The target is a DUF1694 domain-containing protein from Desulfovibrionaceae.

Target sequence: MFPSKGGIERMTMEADFLEDEHLEAESIKKEHRRLTEQFLADVKATFGSPHGKRIFTFLLEQGGVNAVLYSKDADIYRNVAVHDFVVENVLAPVVTADEEIYLSIIRERAEKLRNEEDKKNE

Starting binder sequence: SEADHLRGYIGFLERQRDNVPDRYRQLGLSAGEARPIVDMLNQLIDMLKEDLAEQEEIEAAEAS

Modelled complex:
Amino acid sequence: MFPSKGGIERMTMEADFLEDEHLEAESIKKEHRRLTEQFLADVKATFGSPHGKRIFTFLLEQGGVNAVLYSKDADIYRNVAVHDFVVENVLAPVVTADEEIYLSIIRERAEKLRNEEDKKNE
Amino acid sequence: SEADHLRGYIGFLERQRDNVPDRYRQLGLSAGEARPIVDMLNQLIDMLKEDLAEQEEIEAAEAS
């Protein structure tokens, strides 16, 4: 048995194994990117409509997002599990998919608050 | 399609709901502590399934 043939087969098998592992790793990364892009498209479509924005606003209120600035009721914040769910699974995905969905709601709220202050100062 | 996107997000929420008991168990929390999250998820899923049914009717009408 020639050592060179055995050496060539082992080198070829090692190269094939390393290339197969790399190709599998690249395939997994591509599938993760595809799934992420699909998820963000789903999020954008779900919450981008006027109706979807009302649901989003409702969820932010249920999760107490930004409520520290507005609420004096400690019971609202004791449901940390709901808050963390909303932040991770609603707010962050919405901002990542299309931050304009979130920013438009914030701008509308700010304009409403300014209008209310202007009425008080008249 | 809009219906396809809604199905995708609803499926995501259903998977999150199904994982909540195991996640709480791994953290040493009781099933009672998981109840508010599961209830909110079921309510949201039901709301979005109503939206999906409405969107499916719209898309069926457009296809005819």

All structures and binding changes described here are computed predictions, not laboratory measurements.

## Step 1

Q: Binder His5, in helix 1, contacts target Ala41, Asp42 and Ala45, hydrogen-bonding to Asp42; Tyr24 grazes target Ala81. Do His5Glu and Tyr24Phe together strengthen, weaken or preserve predicted binding?

A: They weaken it greatly, by this estimate, leaving no reliable placement. Glutamate may repel Asp42, though the replacements cannot be judged separately. The starting design remains the parent sequence, the best so far.

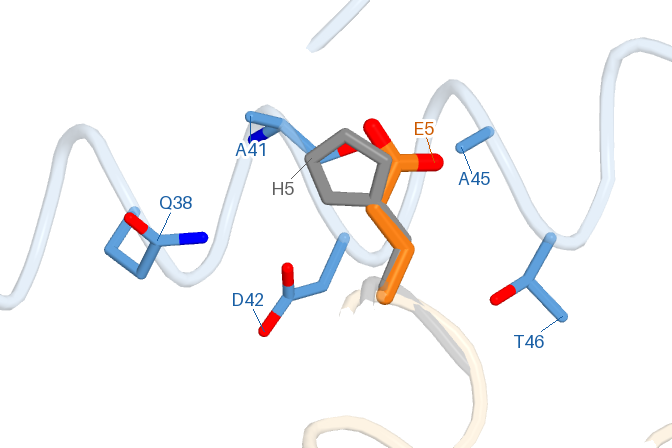
His5Glu overlaid on the parent pose near Ala41, Asp42 and Ala45, with the old side chain gray, the new one orange and target residues blue. In every panel, a dashed line is a polar contact in that particular model; the discussion ignores those that don't recur across predictions.

## Step 2

Q: Binder Asp51, in helix 2, hydrogen-bonds to target His51. Does Asp51Thr, with Tyr24Trp beside target Ala81, sacrifice binding strength?

A: Yes, predicted strength is sacrificed, and the binding arrangement becomes uncertain. Threonine lacks the carboxylate that meets the histidine, but the bulkier tryptophan could also be responsible.

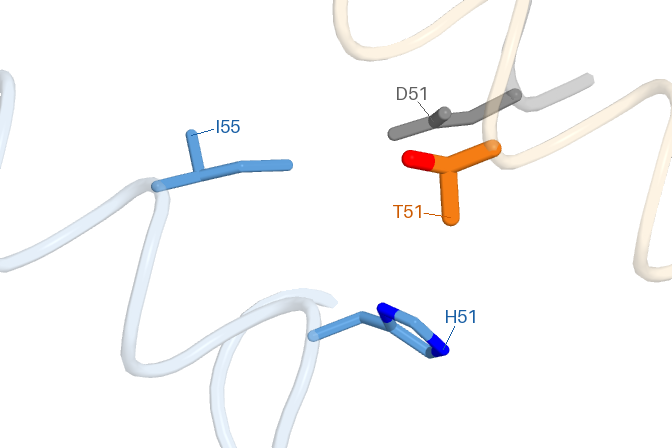
Asp51Thr near target His51 and Ile55.

## Step 3

Q: How does His5Asn alone, at the binder's hydrogen bond to target Asp42, look for binding?

A: Poor; predicted binding deteriorates sharply, with no dependable pose. Even a neutral substitute fares badly, suggesting that histidine's ring or reach matters in this parent sequence.

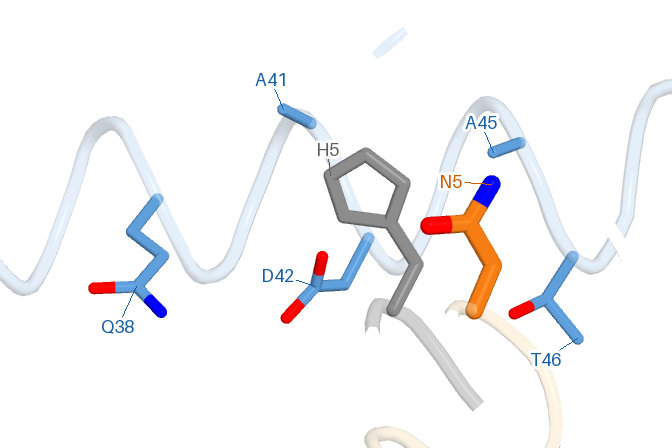
His5Asn near target Ala41, Asp42 and Ala45.

## Step 4

Q: Binder Tyr9, in helix 1, lies against target Phe39, Val43, Thr46 and Phe47 and hydrogen-bonds to the Asn89 backbone. Leu44, in helix 2, meets target Leu59. Any binding penalty from Tyr9Leu with Leu44Val?

A: Yes, a large predicted penalty, and the binder cannot be placed reliably. Losing tyrosine's ring and hydroxyl is a plausible cause, although valine may contribute.

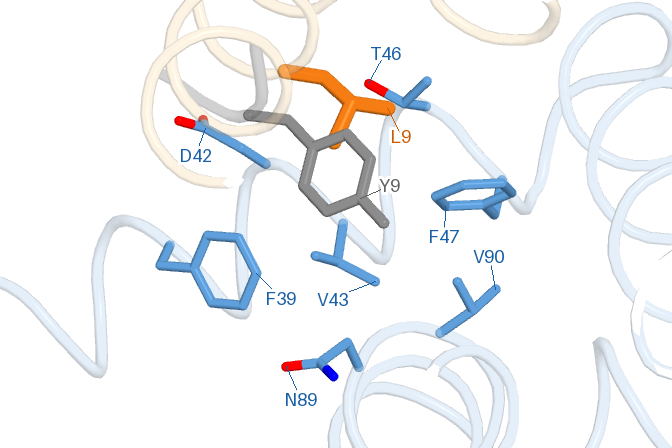
Tyr9Leu among target Phe39, Val43, Thr46, Phe47 and Asn89.

## Step 5

Q: Binder Gln16, in helix 1, brushes target Phe85 and Asn89. Would Gln16Asn with Tyr9Phe, at the hydrogen bond to Asn89, be preferred over the parent sequence?

A: No, the parent is predicted to bind far better, and the variant's pose is unresolved. Both Tyr9 substitutes lack the hydroxyl, hinting that it matters, but neither is tested alone.

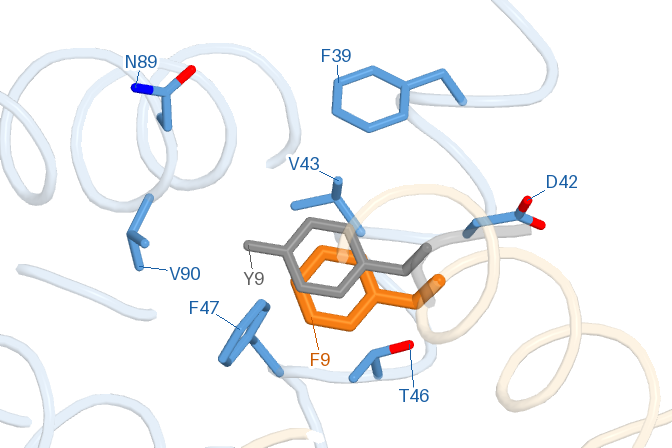
Tyr9Phe near target Phe39, Phe47 and Asn89.

## Step 6

Q: Binder Leu48, in helix 2, only skims target Thr46 and Ile55. Does Leu48Val strengthen, weaken or preserve binding?

A: It weakens it greatly, by this estimate, and no trustworthy complex emerges. Such light contacts hardly explain the loss. Valine, shorter and less suited to helices, may disturb the binder's own structure.

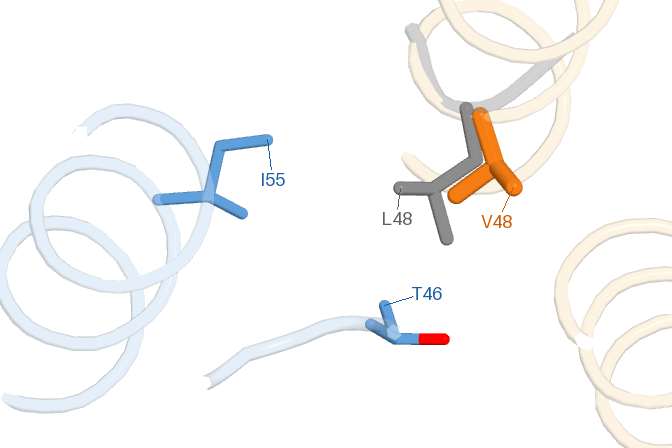
Leu48Val overlaid on the parent pose near target Thr46 and Ile55.

## Step 7

Q: Binder Ile37, in helix 2, rests against target Ala81, Val82 and Phe85. Does Ile37Val sacrifice binding strength?

A: No, predicted strength improves greatly. Valine touches the same residues, so the contacts do not explain the gain. Perhaps removing one methyl group eases the fit against this hydrophobic patch. Ile37Val joins the parent sequence.

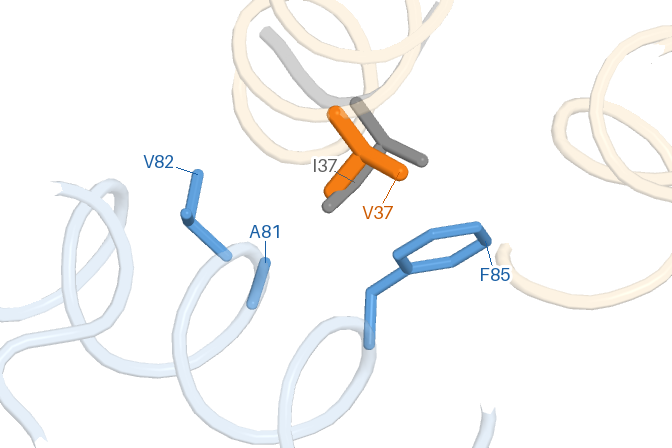
Ile37Val against target Ala81, Val82 and Phe85.

## Step 8

Q: In helix 2, binder Pro36 grazes target Val82, and Leu44 contacts target Leu59. How does Pro36Leu with Leu44Ala look for binding?

A: Promising: predicted binding improves, and both replacements are carried forward. Leu36 brushes target Asn79 and Val82, while Ala44 meets Phe58.

The binder also shifts. Its Leu6 gains target His51 and its Tyr9 gains Ala45 and Ser49, while His5 leaves Ala41 and Asp42. Removing proline may regularize the helix, and alanine may allow a closer approach, but neither effect is isolated.

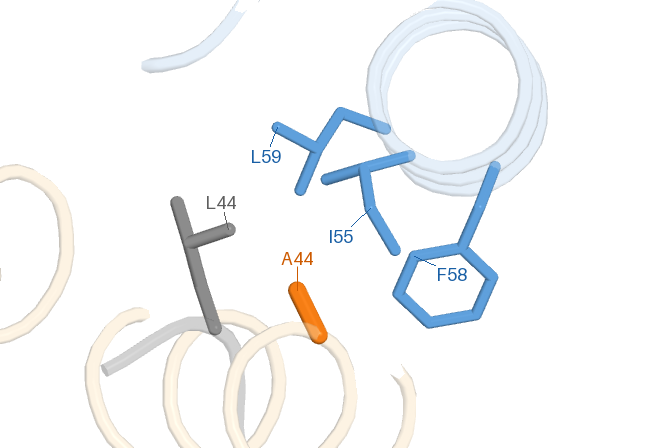
Leu44Ala near target Ile55, Phe58 and Leu59.

## Step 9

Q: Binder Phe12, in helix 1, now contacts target Phe39, Asp42, Val43 and Thr46. Binder Asp51 hydrogen-bonds to target His51 and forms a salt bridge with Arg54. Any binding penalty from Phe12Leu with Asp51Glu?

A: Yes, a heavy predicted penalty, with no credible placement. Leucine may underfill the ring's space, or the longer glutamate may misalign the polar contacts despite keeping the charge.

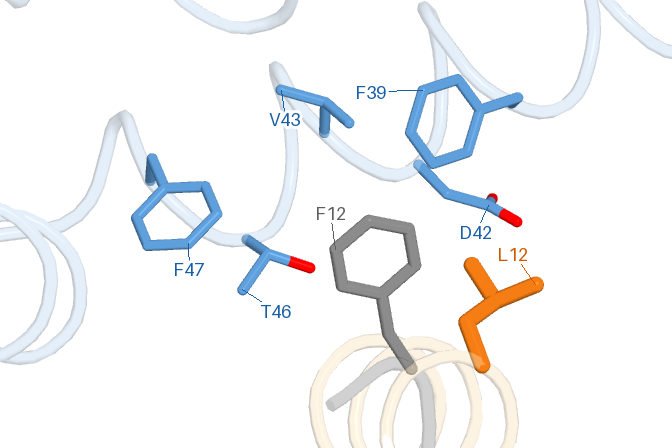
Phe12Leu near target Phe39, Asp42, Val43 and Thr46.

## Step 10

Q: Binder Met47, in helix 2, lies along target Arg54, Ile55 and Phe58. Would Met47Gln be preferred over the parent sequence?

A: No, the parent is expected to bind far better, and the variant has no settled pose. Glutamine is similar in length, so the likely problem is its polar amide against a largely nonpolar surface.

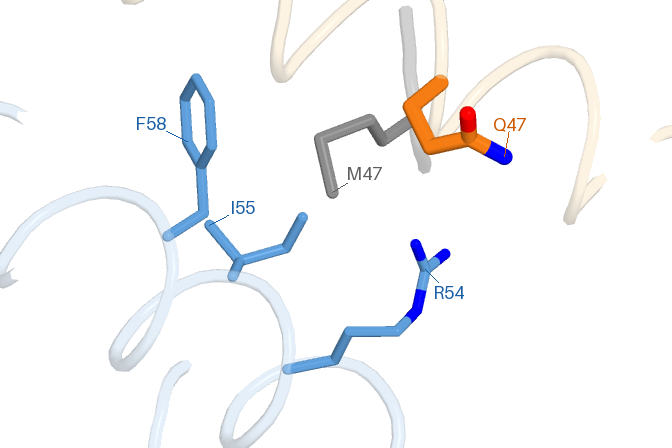
Met47Gln overlaid on the parent pose near target Arg54, Ile55 and Phe58.

## Step 11

Q: Binder Gln43, in helix 2, leans on target Phe58. Does Gln43Phe strengthen, weaken or preserve binding?

A: It weakens it greatly, by this estimate. The new ring still touches Phe58, but the binder moves: His5 regains target Ala41 and Asp42, while Leu6 and Tyr9 lose the contacts gained in step 8. A rigid ring may not fit the parent's arrangement.

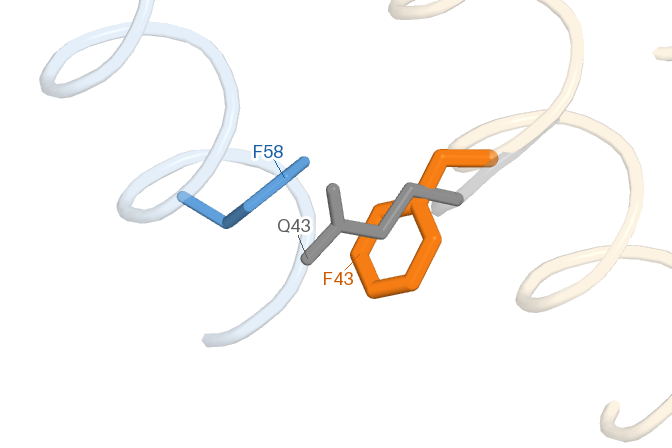
Gln43Phe beside target Phe58.

## Step 12

Q: Does Phe12Gln alone, where the binder meets target Phe39, Asp42, Val43 and Thr46, sacrifice binding strength?

A: Yes, much predicted strength is sacrificed, and the pose becomes doubtful. A flexible amide probably cannot replace a broad ring against these mostly nonpolar neighbors.

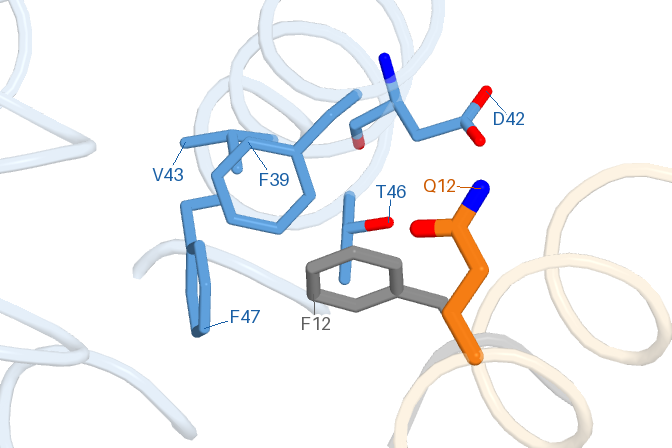
Phe12Gln overlaid on the parent pose near target Phe39, Val43 and Thr46.

## Step 13

Q: Binder Ala44 sits against target Phe58. How does Ala44Tyr look for binding?

A: Poor; predicted binding deteriorates steeply, without a convincing complex. There is probably too little room for tyrosine where these helices meet.

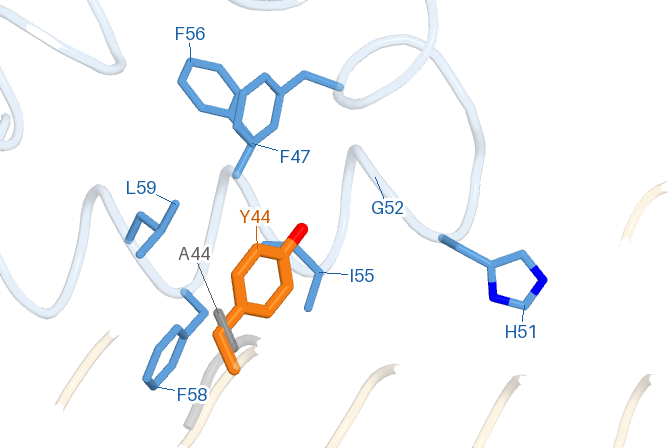
Ala44Tyr overlaid on the parent pose near target Ile55, Phe58 and Leu59.

## Step 14

Q: Binder Val37 now contacts target Val82 and Phe85, and Leu41, a helical turn away, also meets Phe85. Any binding penalty from Val37Leu with Leu41Tyr?

A: Yes, a predicted penalty. Leu37 touches target Ala81 and Phe85, while Tyr41 keeps Phe85 and adds a hydrogen bond to Asn89. Yet the binder shifts, with the same helix 1 contact changes as in step 11. Extra bulk at either position may displace it, outweighing the new bond.

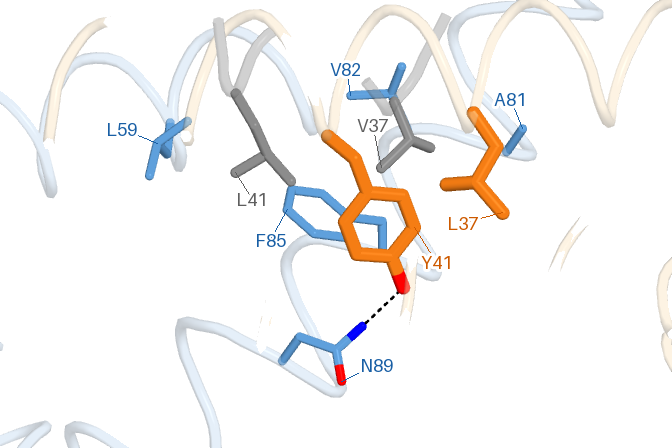
Val37Leu and Leu41Tyr near target Ala81, Val82, Phe85 and Asn89.

## Step 15

Q: Would Phe12Met, at the binder's contact with target Phe39, Asp42, Val43 and Thr46, be preferred over the parent sequence?

A: No, the parent is predicted to bind far better, and the variant's placement is unclear. Methionine is hydrophobic, so together with the other substitutes it suggests that the ring's size and flat shape matter.

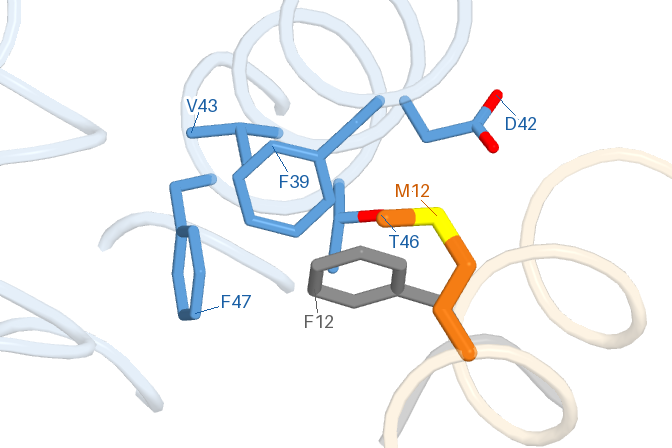
Phe12Met overlaid on the parent pose near target Phe39, Val43 and Phe47.

## Step 16

Q: Binder Leu29, in the loop between the helices, just grazes target Ala81. Does Leu29Lys strengthen, weaken or preserve binding?

A: It strengthens it, by this estimate, and is kept. Lysine makes no consistent target contact, so direct interactions do not explain the gain. A charged side chain may simply suit a loop facing water.

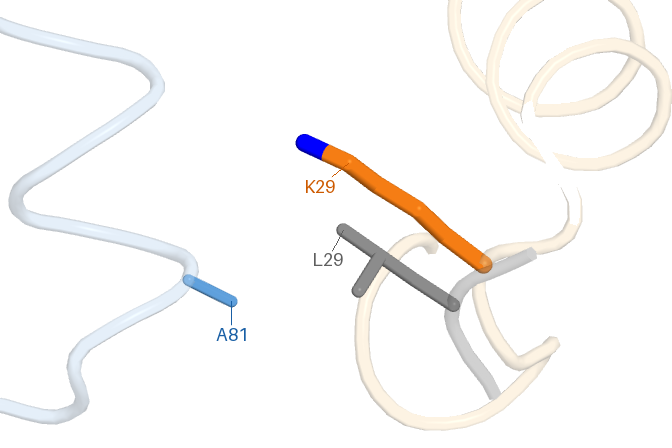
Leu29Lys near target Ala81.

## What the predictions favor

The best design carries Leu29Lys, Pro36Leu, Ile37Val and Leu44Ala. Its interface is modelled with confidence, and it is predicted to bind far better than the start.

Final binder sequence: SEADHLRGYIGFLERQRDNVPDRYRQLGKSAGEARLVVDMLNQAIDMLKEDLAEQEEIEAAEAS

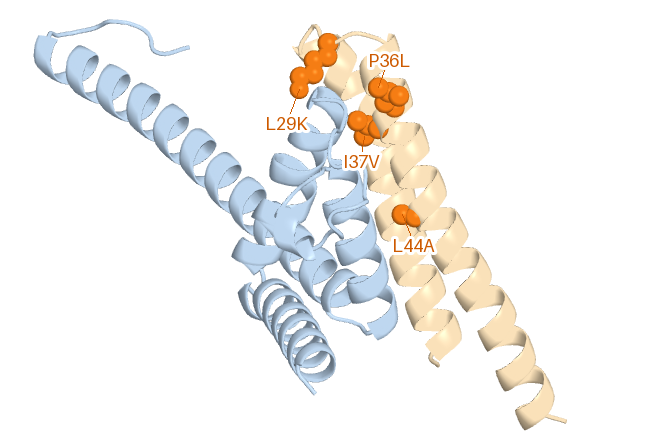
The final complex, with the target pale blue, the binder pale orange and side chains differing from the start as orange spheres.

On binder helix 1, the predictions favor aromatic Phe12 against target Phe39, Val43, Thr46 and Phe47. Tyr9, now beside target Ala45, Thr46 and Ser49, also seems worth keeping, though it is only ever changed in pairs. His5 matters in the starting pose but loses its Asp42 bond in the final one.

On helix 2, they favor closely fitted nonpolar side chains. Val37 and Leu41 meet target Phe85, while Met40, never varied, spans Leu59, Gln62, Val82, Phe85 and Val86. Small Ala44 and longer Met47 cover target Ile55 and Phe58, with Leu48 against His51 and Ile55. Binder Asp51 supplies a short acidic partner for target His51 and Arg54, although its contribution is never isolated. Away from steady contact, lysine is favored over leucine at loop position 29.

The predictions disfavor large rings at binder positions 43 and 44, added bulk at 37 and 41 together, a polar amide at 47, valine at 48 and loss of the ring at 12. Overall, this target appears to reward a snug fit more than larger side chains or an extra hydrogen bond.